Scientist: The target is a HEAT repeat domain-containing protein from Bacteroides.

Target sequence: MENFNYNSVPFNYLHCLNPACSRSSNCLRHLAAQHVPAEVARIMAVNPANYPSEAERCIYFRSTEKQRYAWGISALFDNIPYKKAIYLKREIHDLYPRTTYYRILHQERGLSPAEQERISGLFTQIGIGEAPAFDRYTEEYEWDEQHTPKGCVAP

Starting minibinder: MRIIMDNRYYIAVEFMGNYFVFRKRHYSLKFIKFLLELYKDGELGEDEIAPDISEEEKAEVLREALQ

A model of the two together, with the target as the first chain:
């Protein structure tokens, strides 16, 4: 039993209502459509006229495979020499708008696997061999339809 | 602060004579209060509070909130 939280579904996320889709059990748009609460009067949906003839060629497909998101960076620096920790804090801060950085600090925003890898690369660049230890981890659906791992630019 | 809209997707507030709009997917009410305190103290500019929402989206939400 999955604990699906419909509140995680973005505004205007395209739902898919194609009952004949052979990939429906692994499609996030289908999963979202299955969990629309009764009080939600309207949803955005893939136009049936655009359903693909072959599921493998669907340009709307989004995997339900969950990604491991990290939350919080307060413990990240606990065992790092002071000068290296200051450098890393600055480099990580510079990846984000100021309020987004505050959201990360306060665990209001998770860090994707790509963002975690980017931070791991910063550790490696300054000779820290230990993988970054974030404060906690969850398994999350990937709702972001445009992936930007390089630069880690996200609202 | 005064909440002028709180629906499934948005919280809109009036604070110190300005309007702010937040996506509920990105901001808890507790965190909104933290940000507005920083704004009051001069630590954040008005344009830094919710960088993830465009002026067009903000305007649309406010039109609904203020009708």
């Amino acid at each position: 039993m999955e604990n699906f939280n419909y509140n995680s579904v973005p505004f205007n996320y395209l739902h898919c209502l194609n009952p004949a889709c052979s990939r429906s059990s692994n499609c996030l748009r289908h999963l979202a459509a299955q969990h629309v609460p009764a009080e939600v009067a309207r949803i955005m949906a893939v136009n049936p006229a655009n359903y693909p003839s072959e599921a493998e060629r669907c340009i709307y497909f989004r995997s339900t495979e969950k990604q491991r998101y990290a939350w919080g960076i307060s413990a990240l620096f606990d065992n790092i020499p002071y000068k290296k920790a200051i450098y890393l804090k600055r480099e990580i801060h510079d990846l984000y708008p100021r309020t987004t950085y505050y959201r990360i600090l306060h665990q209001e925003r998770g860090l994707s696997p790509a963002e975690q890898e980017r931070i791991s690369g910063l550790f490696t660049q300054i000779g820290i061999g230990e993988a970054p230890a974030f404060d906690r981890y969850t398994e999350e659906y990937e709702w972001d339809e445009q992936h930007t791992p390089k630069g880690c630019v996200a609202p | 602060m005064r909440i002028i809209m709180d629906n499934r997707y948005y919280i809109a507030v009036e604070f110190m004579g300005n309007y702010f709009v937040f996506r509920k997917r990105h901001y808890s009410l507790k965190f909104i209060k933290f940000l507005l305190e920083l704004y009051k103290d001069g630590e954040l500019g008005e344009d830094e509070i919710a960088p993830d929402i465009s002026e067009e989206e903000k305007a649309e939400v406010l039109r609904e909130a203020l009708q």

All structures and binding effects here are computed predictions, untested by experiment.

Do the binder mutations R8F and N18K improve predicted recognition of the target?

Colleague: Yes, predicted recognition improves, and both carry forward. In a binder loop, R8 hydrogen-bonds to target N7, forms a salt bridge with E39 and touches V40. F8 trades the polar bonds for broader packing against target Y6, N7, P37, E39 and V40. Binder position 18, on strand 3, makes no steady contact either way, so F8 is the likelier contributor, though this variant cannot separate them.

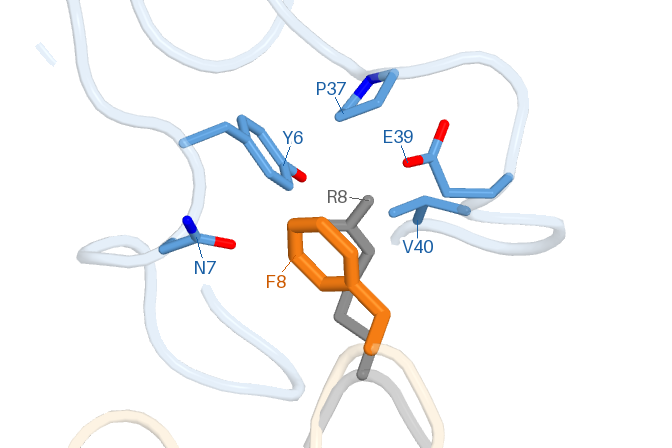
R8F beside target Y6, N7, P37, E39 and V40, with the old side chain gray, the new one orange and target residues blue. In every panel, a dashed line is a polar contact in that particular model; the discussion ignores those that don't recur across predictions.

Scientist: Does Y27D make this a weaker binder?

Colleague: Yes, it is predicted to be far weaker. Loop residue Y27 rests against target R103. Aspartate forms a salt bridge with that arginine but sits near the target's negative E108, and binder H26 loses its hold on R103. Repulsion and lost packing probably outweigh the bridge and the contacts gained elsewhere.

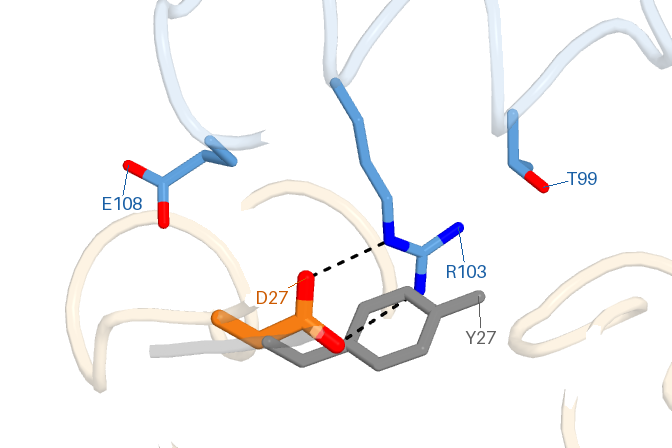
Y27D with target T99, R103 and E108.

Scientist: R25Q would impair recognition. True?

Colleague: True, predicted recognition is greatly impaired. Glutamine keeps this loop position's hydrogen bond to the backbone of target S8 but loses the packing against P10. That suggests arginine's long side chain supplies more than a hydrogen bond.

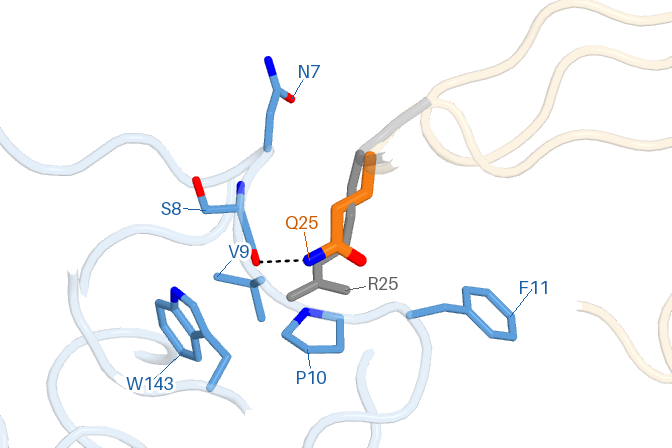
R25Q with target S8, P10 and their neighbors.

Scientist: What is the impact of L35Y with I49M on binding strength?

Colleague: Predicted strength decreases sharply. L35, on binder helix 1, lies against target T99. Tyrosine adds a hydrogen bond to the T99 backbone and reaches target Y102, while loop position 49 only grazes T99 with either side chain. However, binder L44 loses target R98, and binder P51 loses P97. The larger residues may displace that binder loop.

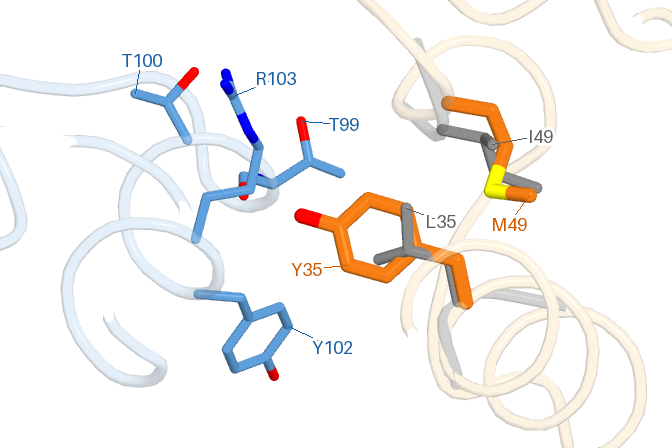
L35Y and I49M with target T99, T100, Y102 and R103.

Scientist: Is the variant with F8D and H26K worse at binding than the running best?

Colleague: Yes, far worse in the predictions, with no reliable placement on the target. In the running best, F8 covers the target patch around Y6 and E39, while loop residue H26 touches target R103 and bonds to it through its backbone. Aspartate near E39 and lysine near R103 could each be repelled, but their effects cannot be separated.

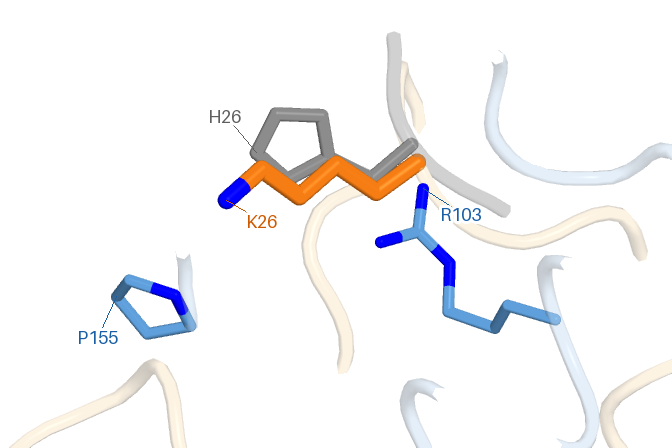
H26K with target R103 and P155.

Scientist: The F8Y variant and the running best bind about equally. True or false?

Colleague: False; the variant is predicted to bind worse. Tyrosine keeps the packing against target Y6, P37, E39 and V40 and hydrogen-bonds to N7, and binder R25 gains a salt bridge with target D144. These contacts don't explain the decline, though taking the hydroxyl out of water may carry a cost.

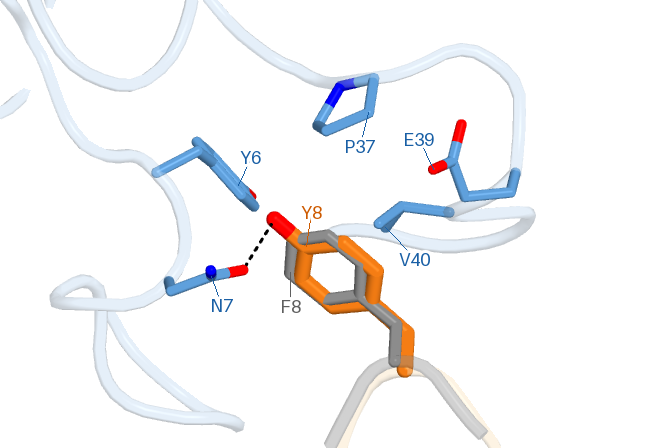
F8Y with target Y6, N7, P37, E39 and V40.

Scientist: Does Y9F improve recognition?

Colleague: No, predicted recognition worsens. Binder loop residue Y9 touches target F11 and V40, whereas phenylalanine retains only V40. The hydroxyl may provide the reach or ring orientation needed to meet F11.

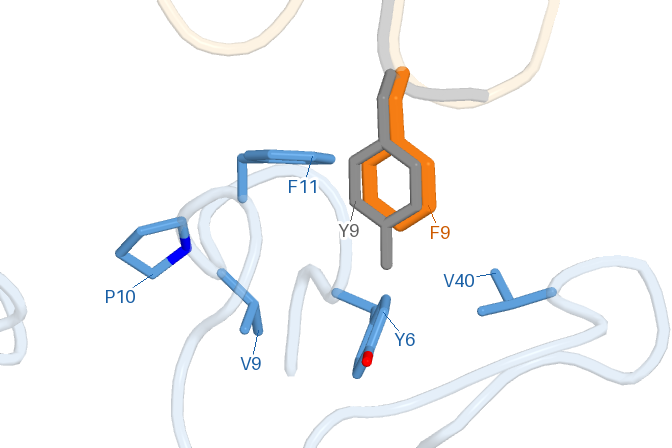
Y9F with target P10, F11 and V40.

Scientist: I wonder whether Y27W with L44V makes a weaker binder.

Colleague: Yes, a much weaker one is expected. Tryptophan still lies against target R103, but the shorter valine at loop position 44 only skims target R98, where leucine packs. Binder P51 also loses target P97 and T99. Either the bulkier ring or the shortened side chain could unsettle this region.

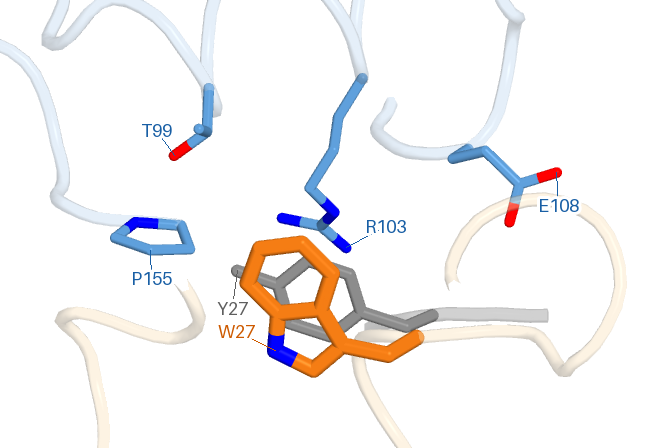
Y27W with target T99, R103, E108 and P155.

Scientist: E43T with L44I would impair recognition. Is that true?

Colleague: Not true; predicted recognition stays about level, and the running best is unchanged. Binder loop position 43 hydrogen-bonds to target R98 through its backbone, which threonine preserves. Isoleucine only brushes target R98, T99 and Y102, while binder R25 gains a salt bridge with target D144. Looser contact at 44 seems tolerable in this combination.

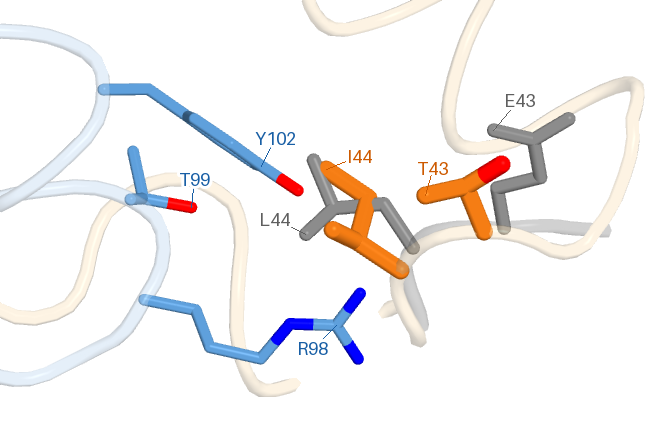
L44I and E43T with target R98, T99 and Y102.

Scientist: How do Y9E and F31L together affect binding strength?

Colleague: Computed strength falls steeply, and no dependable bound arrangement emerges. F31, on binder helix 1, ordinarily nestles among target Y102, R103, H106 and E108, while binder Y9 meets target F11 and V40. Leucine may underfill the first site, and glutamate brings charge to the nonpolar second. Either could be responsible.

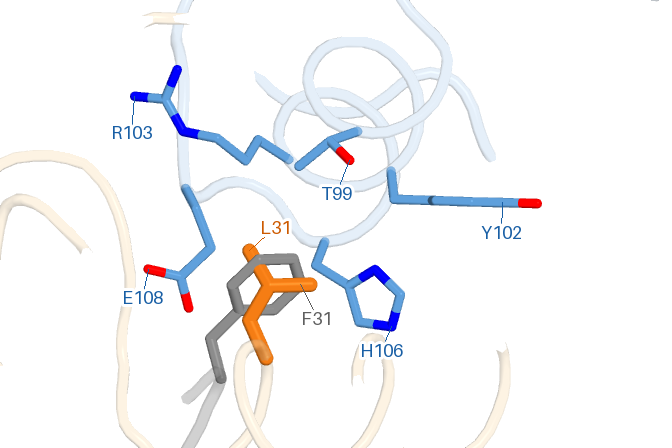
F31L with target Y102, R103, H106 and E108.

Scientist: Is the Y10F variant worse at binding than the running best?

Colleague: No, it is predicted to be better, so Y10F joins R8F and N18K. On binder strand 2, either ring packs against target F11. With the hydroxyl gone, binder Y9 gains contact with target P10, and the backbone of binder I49 bonds to target T99. A less polar ring plausibly suits F11 and lets the binder settle more favorably.

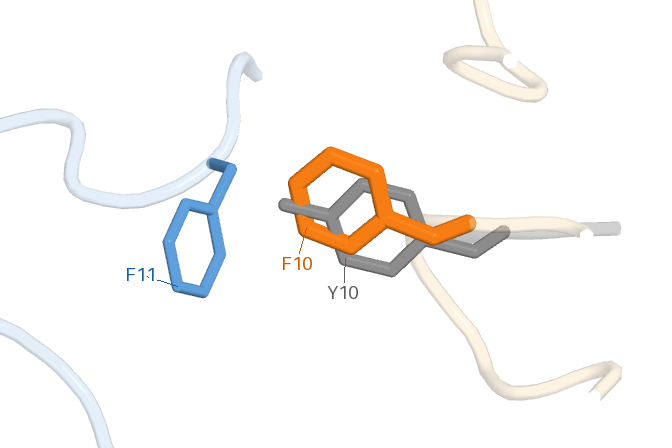
Y10F with target F11.

Scientist: True or false: a variant with Y27E and E57Q binds about as well as the running best?

Colleague: False; modelled binding is far worse, and the binder's position becomes uncertain. E57, on binder helix 2, has only glancing contact with target F11, whereas binder Y27 packs against target R103. As with Y27D, replacing that ring with an acid near target E108 may be the problem, though E57Q could contribute.

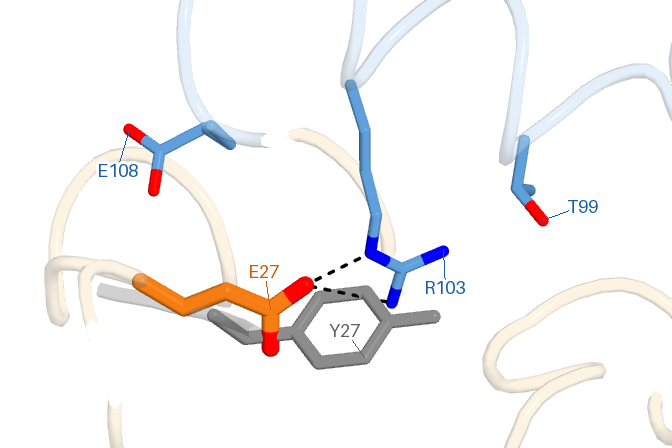
Y27E with target T99, R103 and E108.

Scientist: Do R25A and E57D confer better recognition?

Colleague: No, predicted recognition worsens greatly. Alanine loses arginine's bond to the target S8 backbone and its packing against P10, leaving a faint touch on N7. Binder Y9 loses P10 too, although binder D57 now contacts target F11. The result fits R25Q in suggesting that arginine's reach matters.

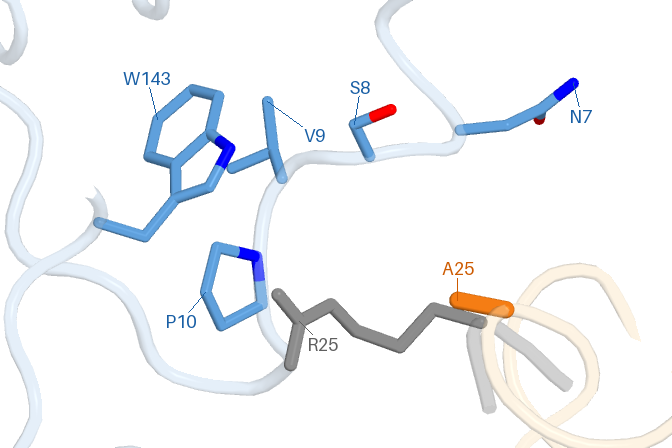
R25A with target N7, S8 and P10.

Scientist: What do F10N and E48S do to binding? Is it weaker?

Colleague: Yes, much weaker by prediction. Asparagine at binder position 10 gives up target F11. Serine at loop position 48 keeps the backbone bond to target T99 but loses the salt bridge with R98. Binder R23 and E57 pick up contact with F11, apparently without compensating. Losing either the ring or the charge could account for the drop.

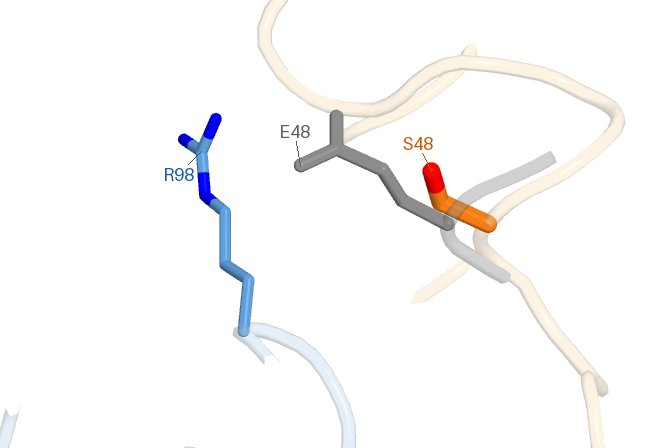
E48S with target R98.

Scientist: L35Q would impair recognition. True?

Colleague: True, and severely so in the predictions. Glutamine still touches target T99, though binder I49 loses its backbone bond to that residue. So modest a contact change hardly explains the size of the loss. A polar amide may be costly to bury where leucine sits comfortably.

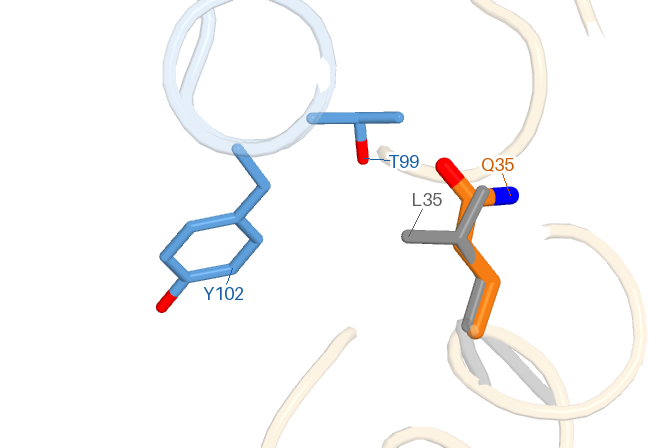
L35Q with target T99 and Y102.

Scientist: What is the impact of F8R on binding strength?

Colleague: Predicted strength decreases. Arginine restores the hydrogen bond to target N7 and the salt bridge with E39, and touches Y6 and V40, but loses P37. Binder I49 also loses its bond to target T99. Because binder K18 stays in place, this reversal isolates position 8: broad aromatic packing appears more valuable here than those polar bonds.

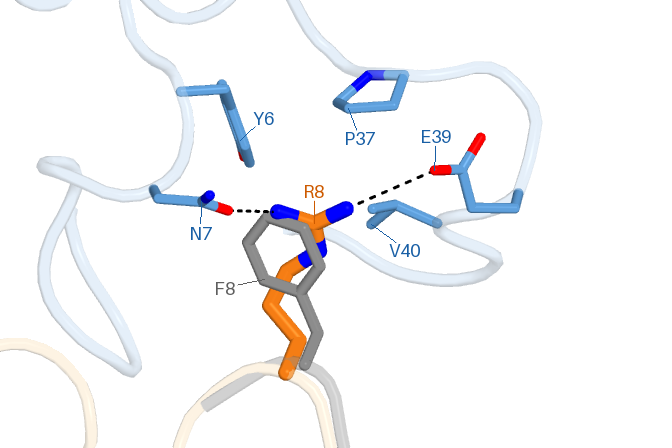
F8R with target Y6, N7, P37, E39 and V40.

Scientist: Does the F31H variant bind worse than the running best?

Colleague: Yes, it is expected to bind far worse. Histidine keeps the contacts with target Y102, R103, H106 and E108 and adds a hydrogen bond to H106, so contacts alone don't explain it. The site probably prefers phenylalanine's larger, nonpolar ring, which would also fit the variant containing F31L.

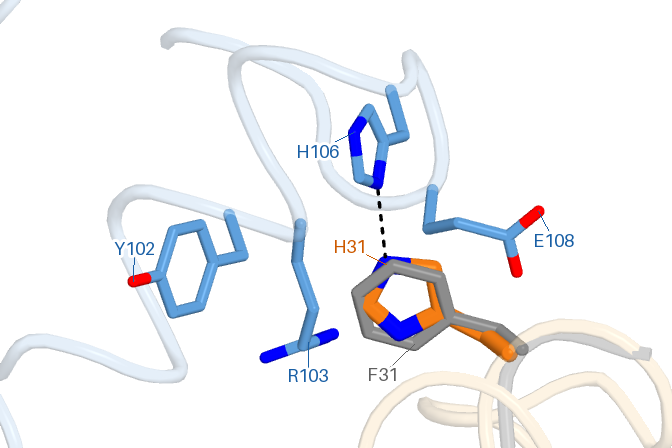
F31H with target Y102, R103, H106 and E108.

Scientist: A variant with A50V and E60F binds about as well as the running best. True or false?

Colleague: False; it is predicted to bind better, and both mutations are kept. E60, on binder helix 2, has no lasting target contact, but F60 packs against target F11, joining binder Y9 and F10. Loop position 50 has no steady contact before or after, yet nearby binder D52 gains a salt bridge with target R103. Aromatic packing, a repositioned loop or both may help.

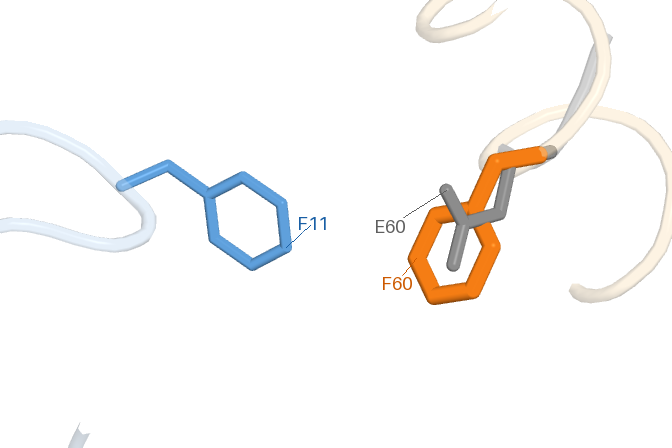
E60F with target F11.

Scientist: Which design is best overall?

Colleague: That variant, carrying R8F, Y10F, N18K, A50V and E60F. It is predicted to bind far better than the starting design, with a confidently modelled interface.

Final sequence: MRIIMDNFYFIAVEFMGKYFVFRKRHYSLKFIKFLLELYKDGELGEDEIVPDISEEEKAFVLREALQ

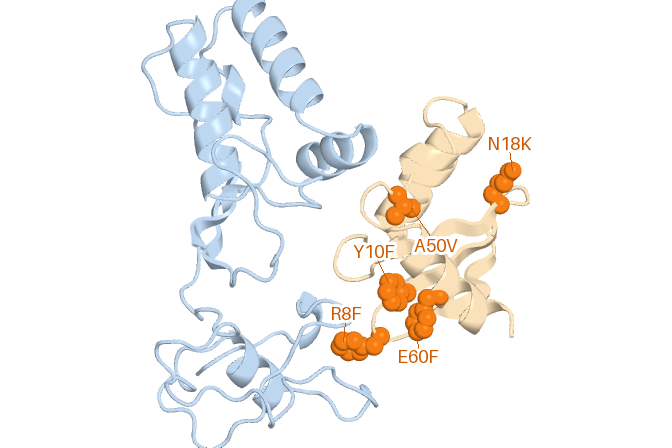
The final complex, with the target pale blue, the binder pale orange and side chains that differ from the start as orange spheres.

Scientist: What does this target want from a binder?

Colleague: The predictions favor aromatic packing in two regions. In the first, binder F8 covers the target patch around Y6, P37 and V40, while binder Y9, F10 and F60 gather around target F11. Phenylalanine is preferred at 8 and 10, but tyrosine at 9. Binder position 25 favors arginine, which reaches both target S8 and P10.

The second region runs from target P97 to E108. There the predictions favor binder Y27 against R103, F31 among Y102, R103, H106 and E108, and nonpolar L35 against T99. Binder E48 and D52 supply negative partners for target R98 and R103, though neither is tested alone. Binder positions 43 and 44 tolerate threonine and isoleucine together.

The predictions argue against acids at binder position 27, shorter side chains at 25, and polar replacements at 8, 31 or 35. On this surface, a new hydrogen bond or salt bridge seldom appears to repay the loss of a well-fitted nonpolar side chain.